User: How does a small helical protein grip a surface that mixes aromatic and methionine side chains with charges of both signs? The target is a DUF4174 domain-containing protein from Cytophagales, and the minibinder has 81 residues.

Target: MRQLLLLSMLLLPIDAQPAEPTLRQWLAERQWKNRIVLLYAPSANTPELRQQRQLFSADRPGLDERDLLVRELTADNLSATDRAYLSRTLDVPETGFQALLIGKDGGVKLRQSSPFTLKQLFSTIDGMYMRQQEMKKSRR

Starting binder: SEKNDERGLEVVRKILKDNFLSKLKKAKTQKEKEALVEKLKKEARKFFSLMGEIPEKLFEKMLKEIKKFLKKFGLEKYFDE

This is the structural model for those sequences.
Amino acid sequence: MRQLLLLSMLLLPIDAQPAEPTLRQWLAERQWKNRIVLLYAPSANTPELRQQRQLFSADRPGLDERDLLVRELTADNLSATDRAYLSRTLDVPETGFQALLIGKDGGVKLRQSSPFTLKQLFSTIDGMYMRQQEMKKSRR
Amino acid sequence: SEKNDERGLEVVRKILKDNFLSKLKKAKTQKEKEALVEKLKKEARKFFSLMGEIPEKLFEKMLKEIKKFLKKFGLEKYFDE
């Protein structure tokens, strides 16, 4: 029964699949649920993207514990709508690599032109009000 | 969106429950209850001052949730706004 449902979804036409949300919509749907690392780069081959992936691979459980999602955005693959949102609302420069940390409240908490280390990322997240509330619920 | 607003309201409800519900149920004197309201006001100020920009409509809904919580204990009048 479950296997038939999964195969049925795989056989659906592309135009029957949900439309891809804009970046703004994608972020709004995750507000109050997730923290977001946005990675903006000129292309998928930008070295800083590979560097960031390697850094994150060192502690995937630590990212998951903090409800963190990573979203990669490349200039060569952005819609005009998302490009304008990045530049005008998020103040992301059109050139170079940019990494943003967005808190659960939707606010930009970190912005830099180099990859985040896990130490930097976790120390920043663990100082946030909502993270401190989450850690209070841990049994110890 | 209204779905997103509800998630923000659930965050407020959880903070109130986790930090204040048991304490308010156990408080024996009016003085203890008023001291807990002062702590709650400080916690609310921390929550709103450390958050990013919250739309005015959602902020008002969050204040209503706090007042609604305090009303269960007869303490709504001690909460400004």

Expert: It has to cover greasy groups without stranding polar ones. All structures and outcomes here are computed predictions, not assay measurements. Each mutant is compared with the baseline, the best binder so far. Edits are always on the binder.

User: Glu43, in helix 2, lies against target Tyr129 and hydrogen-bonds to it and Gln133. Is Glu43→His worth it?

Expert: Probably not; predicted binding falls sharply, leaving no reliable pose. Histidine may lack the reach and charge to replace that carboxylate.

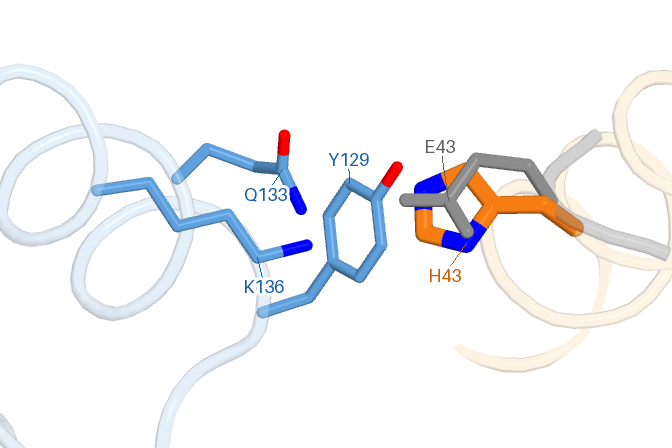
Glu43→His overlaid on the baseline pose near Tyr129, Gln133 and Lys136, with the old side chain gray, the new orange and target residues blue. Each close-up shows one of several predicted models, with close polar atoms joined by dashes; the text counts only contacts that most of the models share.

User: What is expected of Leu21→Glu with Met51→Gln? Leu21, in helix 1, has no steady contact; Met51, in helix 2, touches target Trp32, Asp105 and Met130.

Expert: About the same predicted binding, so the baseline stays. Gln51 keeps Trp32 and Asp105 but loses Met130, while binder Leu50 gains a backbone hydrogen bond to target Lys109. Gains and losses may cancel.

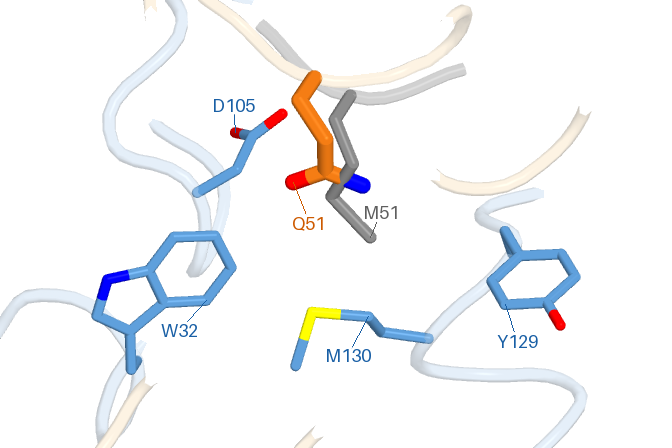
Met51→Gln beside Trp32, Asp105, Tyr129 and Met130.

User: Glu53, in the loop after helix 2, has no lasting target contact. Does Glu53→Asp tighten or loosen the complex?

Expert: It tightens the modelled complex and becomes the baseline. Asp53 has no steady partner either, so contacts don't explain the gain.

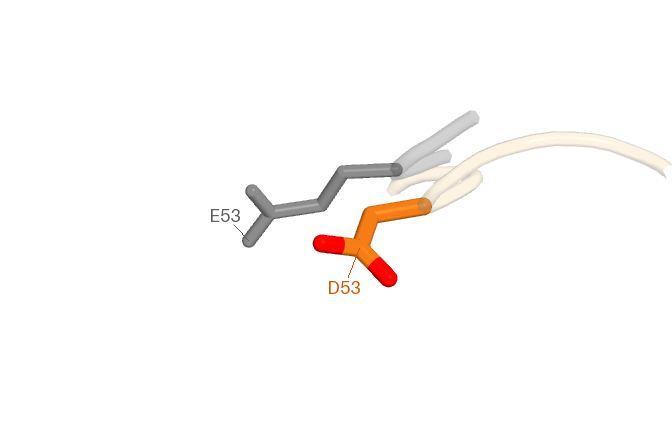
Glu53→Asp, with no target residue close enough to draw.

User: Phe47 and Leu50, in helix 2, both rest on target Tyr129. Does Phe47→Thr with Leu50→Phe improve or worsen binding?

Expert: It greatly worsens predicted binding, and no dependable pose emerges. Shrinking one side chain and enlarging the other may spoil the fit around the tyrosine.

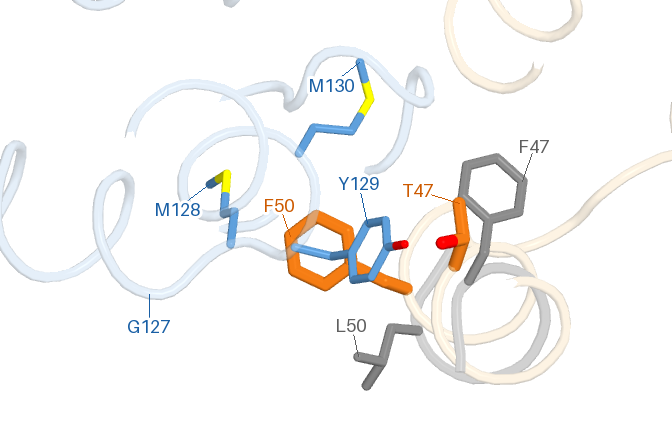
Phe47→Thr and Leu50→Phe overlaid on the baseline pose near Met128, Tyr129 and Met130.

User: Asn4, in helix 1, hydrogen-bonds to target Gln31; Leu58, in helix 3, grazes target Trp32. Are Asn4→Leu and Leu58→Met worthwhile?

Expert: Probably not; a steep drop is predicted, with placement uncertain. Leucine cannot replace the amide's hydrogen bond, though either edit could be responsible.

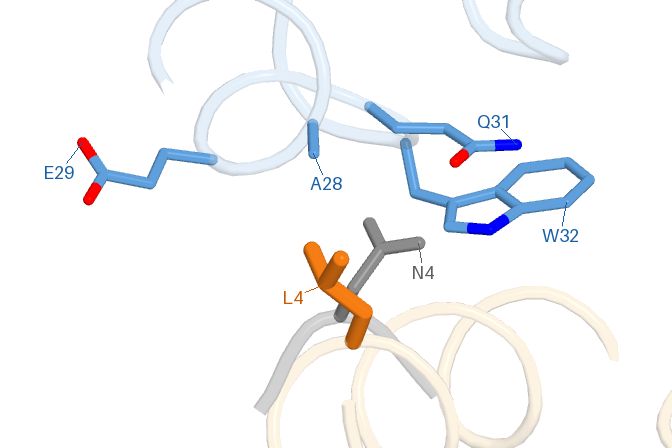
Asn4→Leu near Ala28, Glu29, Gln31 and Trp32.

User: Asp18, in helix 1, forms a salt bridge with target Lys137. What should Asp18→Glu do alongside Phe47→Leu, at the Tyr129 contact?

Expert: It is expected to diminish binding greatly, with no trustworthy pose. Both edits look conservative, but a longer acid or a missing ring could upset the fit.

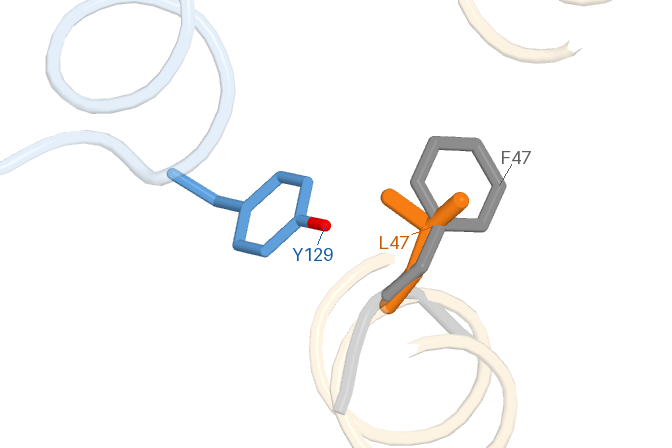
Phe47→Leu overlaid on the baseline pose beside Tyr129.

User: Ile15, in helix 1, touches target Tyr129, as does the hydrogen-bonding Glu43. Is the complex tighter or looser with Ile15→Val and Glu43→Leu?

Expert: Much looser in the model, which finds no convincing arrangement. As with histidine, losing the carboxylate at 43 is a plausible cause, though valine also offers less surface.

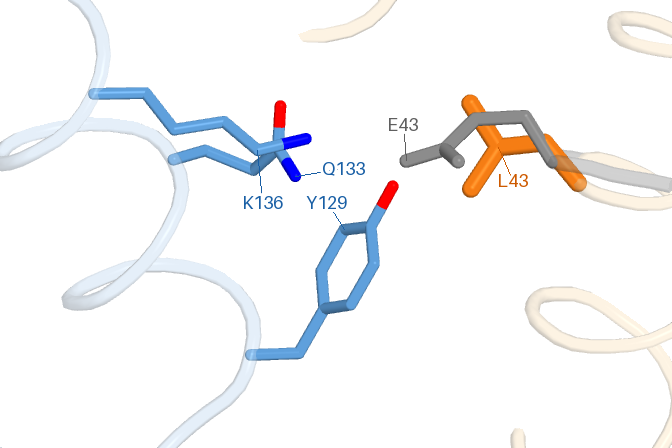
Glu43→Leu overlaid on the baseline pose near Tyr129, Gln133 and Lys136.

User: Leu50 touches target Tyr129, and Met51 now touches Trp32, Asp105, Tyr129 and Met130. Do Leu50→Trp and Met51→Trp help or hurt?

Expert: They hurt predicted binding. Trp50 spreads across all four and Met128, but Trp51 keeps only Trp32 and Asp105. Binder Gly52 and Met62 lose contacts, suggesting that the bulk displaces neighbours.

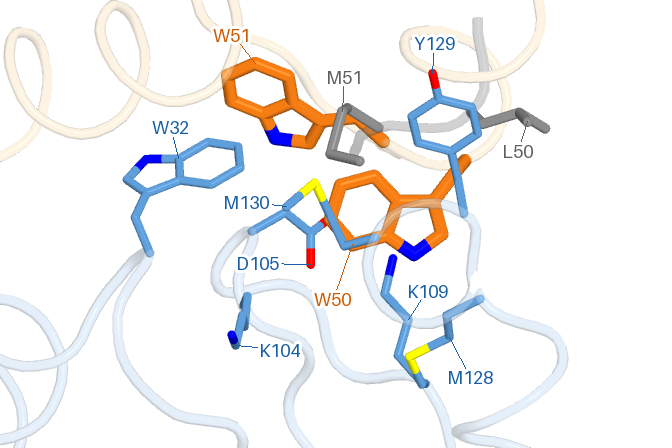
Leu50→Trp and Met51→Trp among Trp32, Asp105, Met128, Tyr129 and Met130.

User: Phe47 leans on target Tyr129, and the loop backbone at Gly52 hydrogen-bonds to target Asp105. Is Phe47→Ile with Gly52→Ala worth trying?

Expert: Probably not; predicted binding drops heavily and the pose is unresolved. The ring may be missed, or alanine may restrict the loop.

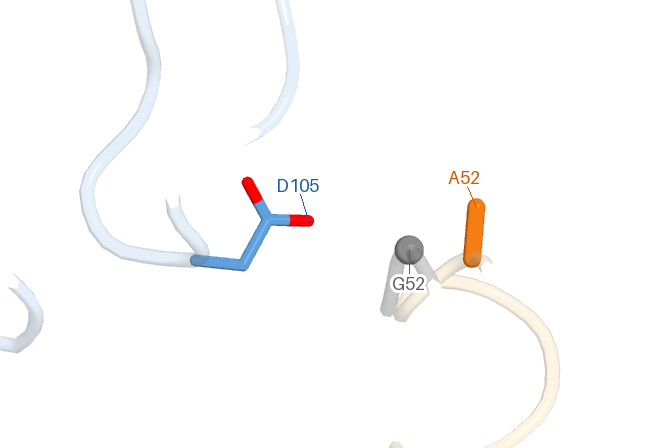
Gly52→Ala overlaid on the baseline pose beside Asp105.

User: In brief, what about Met51→Glu with Lys72→Glu? Met51 sits among target Trp32, Asp105, Tyr129 and Met130; Lys72, in helix 3, has no steady partner.

Expert: They are expected to enhance binding greatly, and both enter the baseline. Glu51 hydrogen-bonds to the backbone of target Met130, which may outweigh sitting near the negative Asp105. Glu72 makes no lasting contact, but its share cannot be separated.

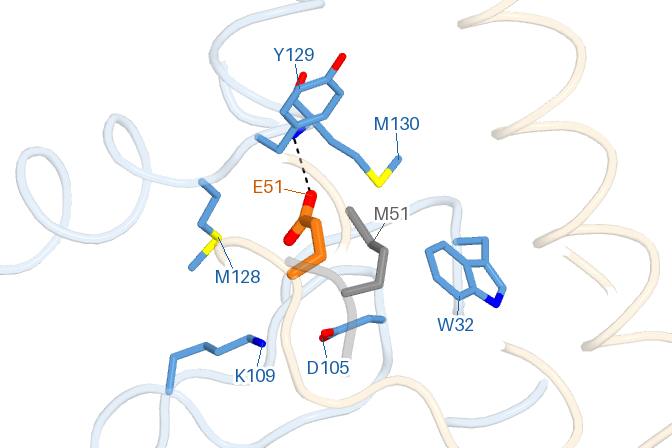
Met51→Glu among Trp32, Asp105, Lys109, Tyr129 and Met130.

User: Neither Leu21 nor Ile66, in helix 3, steadily touches the target. Do Leu21→Gly and Ile66→Ala tighten or loosen things?

Expert: They tighten the computed complex, and both are kept. Neither gains a contact, but binder Asn4 adds a backbone hydrogen bond to target Trp32, and Ile15 reaches target Gln133. The helices may settle differently.

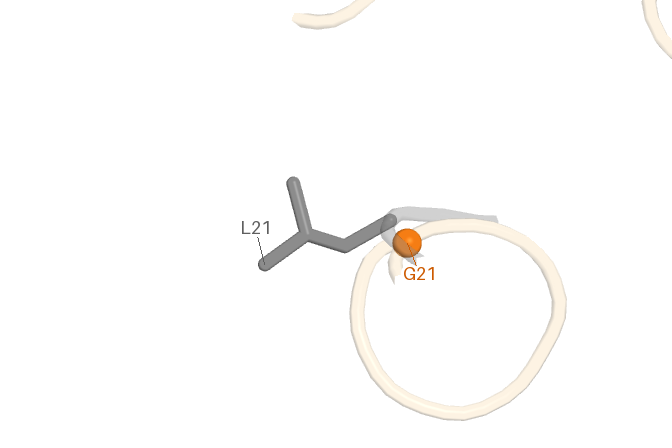
Leu21→Gly, with no target residue close enough to draw.

User: In this baseline, Glu51 forms a salt bridge with target Arg35 and hydrogen-bonds to the Lys104 backbone; Asp53's backbone bonds to target Lys109. Is binding better or worse with Glu51→Val and Asp53→Glu?

Expert: Far worse, by prediction. Val51 merely touches target Trp32 and Asp105, and Glu53 has no steady contact. Valine cannot make the acid's bonds, and the second edit reverses an earlier gain.

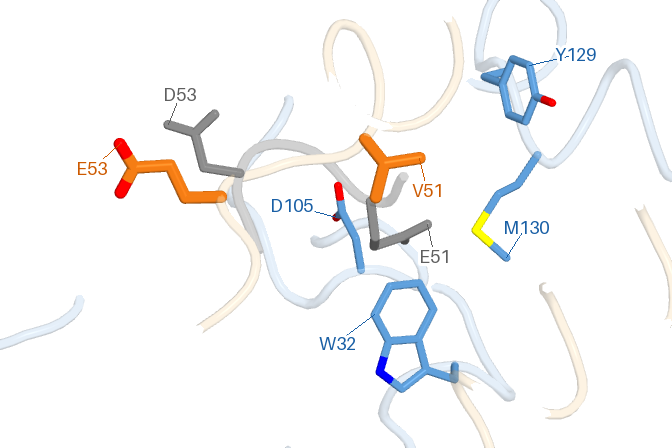
Glu51→Val and Asp53→Glu near Trp32, Asp105, Tyr129 and Met130, with the old binder overlaid on the new pose.

User: Ser1, at the chain's start, and Glu34, in helix 2, lack steady target contacts. Any value in Ser1→Asp with Glu34→Leu?

Expert: Probably, yes; a gain is predicted, and this becomes the baseline. The effect seems indirect, since neither gains a partner. Binder Phe47 now reaches target Met130, and Glu51 hydrogen-bonds to the backbone of Tyr129 and Met130.

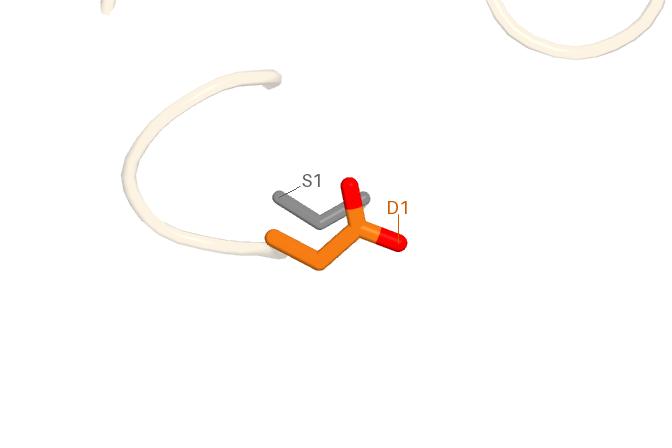
Ser1→Asp, with no target residue close enough to draw.

User: Val11, in helix 1, touches target Met130, and Glu43 still bonds to target Tyr129. What is the expected effect of Val11→Leu with Glu43→Arg?

Expert: Much weaker predicted binding, without a credible pose. Arginine, like histidine and leucine, removes an acid that seems to suit the tyrosine's hydroxyl. Leu11 might also crowd the methionine.

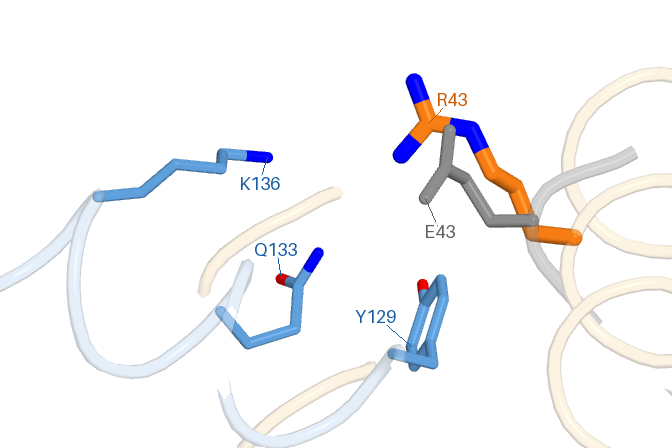
Glu43→Arg near Tyr129, Gln133 and Lys136.

User: Ile15 rests on target Tyr129 and Gln133. Asp53 now has a salt bridge with target Lys109 and a backbone bond to Asp105. Tighter or looser with Ile15→His and Asp53→Arg?

Expert: Far looser in the model, with no settled placement. Arginine probably repels the lysine, and histidine brings polarity to a greasy contact.

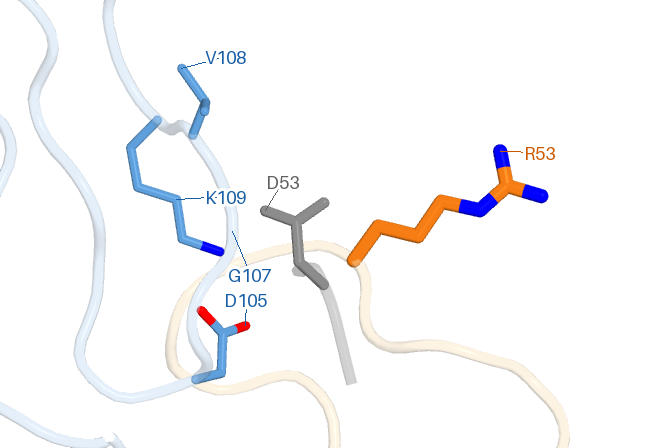
Asp53→Arg near Asp105, Gly107, Val108 and Lys109.

User: Leu50 lies on target Tyr129, while Glu51 bonds to the backbone there and at Met130. Do Leu50→Val and Glu51→Ile improve or worsen binding?

Expert: They worsen it substantially in the prediction. Val50 still touches Tyr129, but Ile51 retains only target Asp105. The lost hydrogen bonds are a likely cause.

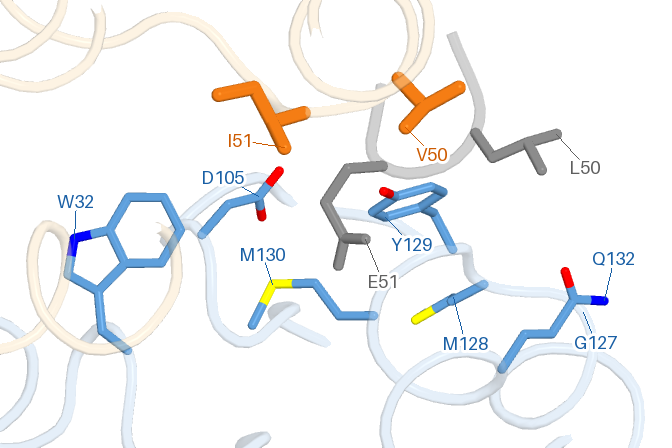
Leu50→Val and Glu51→Ile near Trp32, Asp105, Tyr129 and Met130.

User: Would Asp18→Glu with Glu51→Arg pay off? Asp18 pairs with target Lys137, and Glu51 holds that same target backbone.

Expert: Probably not; predicted binding falls steeply and the binder docks differently. Glu18 has no steady partner, and Arg51's backbone bonds to target Arg24 instead. Arginine presumably cannot stand in for a hydrogen-bond acceptor.

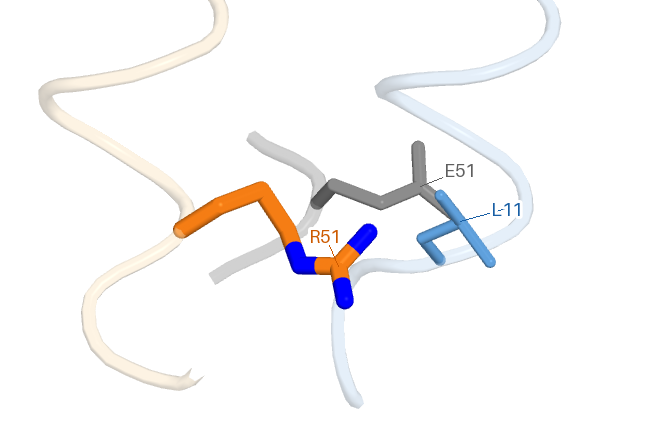
Glu51→Arg near target Leu11, with the old binder overlaid on the new pose.

User: Phe47 touches target Tyr129 and Met130, and Asp53 pairs with target Lys109. What is the forecast for Phe47→Leu with Asp53→Asn?

Expert: Binding is expected to diminish greatly. Leu47 keeps Tyr129 but loses Met130; Asn53 bonds to the target's Asp105 backbone but has no salt bridge. Both ring size and charge may matter.

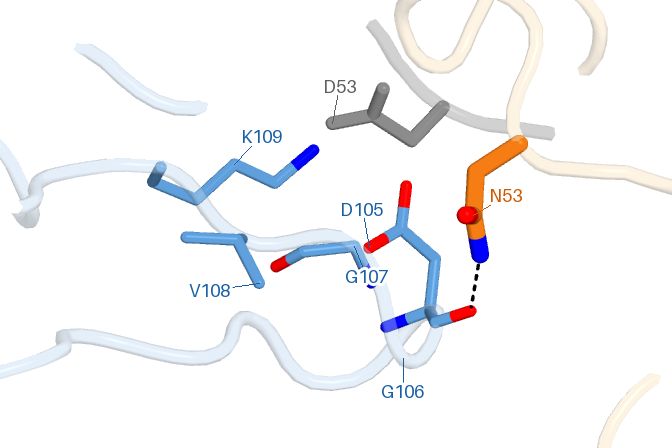
Asp53→Asn near Asp105, Gly107 and Lys109.

User: Glu51 bonds to the backbone of target Tyr129 and Met130; Met62, in helix 3, touches target Trp32. Do Glu51→Lys and Met62→Tyr tighten or loosen the complex?

Expert: They loosen the modelled complex considerably. Lys51 has no steady contact, and Tyr62 only brushes Trp32. A positive side chain again seems ill suited to position 51.

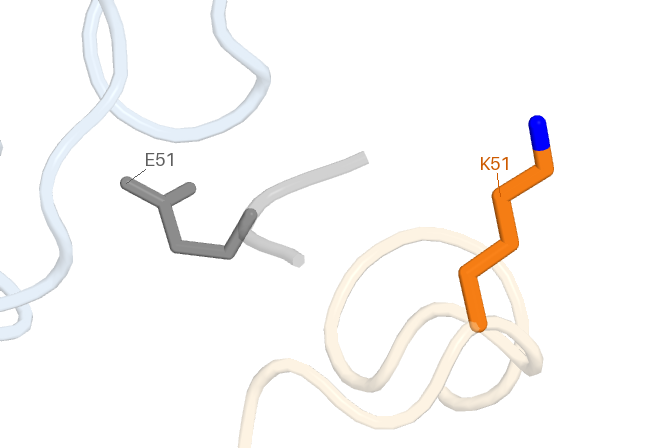
Glu51→Lys, with the old binder overlaid on the new pose and no target residue close enough to draw.

User: Which design comes out best, and what does this target want?

Expert: The best carries Ser1→Asp, Leu21→Gly, Glu34→Leu, Met51→Glu, Glu53→Asp, Ile66→Ala and Lys72→Glu. Its predicted binding is far better than the start's, with a confidently modelled interface.

Final binder: DEKNDERGLEVVRKILKDNFGSKLKKAKTQKEKLALVEKLKKEARKFFSLEGDIPEKLFEKMLKEAKKFLKEFGLEKYFDE

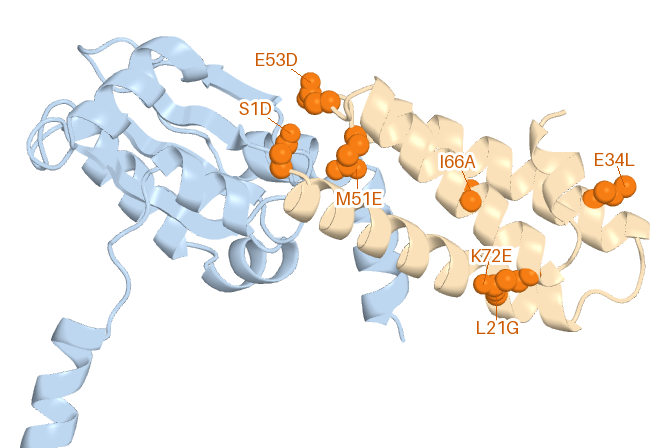
The final complex, with the target pale blue, the binder pale orange and changed side chains as orange spheres.

The predictions favor a nonpolar patch edged with acids. Binder Val11, Ile15, Phe47 and Leu50 cover target Tyr129 and Met130, while Ile54, Leu58 and Met62 meet target Trp32. Binder Glu43 bonds to Tyr129, Glu51 to the backbone at Tyr129 and Met130, Asp53 to Lys109 and Asp18 to Lys137. Binder Asn4 and Arg7 add hydrogen bonds around target Ala28 and Gln31.

They disfavor losing the acid at binder position 43 or 53, shrinking Phe47, paired tryptophans at 50 and 51, and greasy or positive replacements for Glu51. Only Glu43→His and Glu53→Asp appear alone, so the other preferences are inferred from paired edits.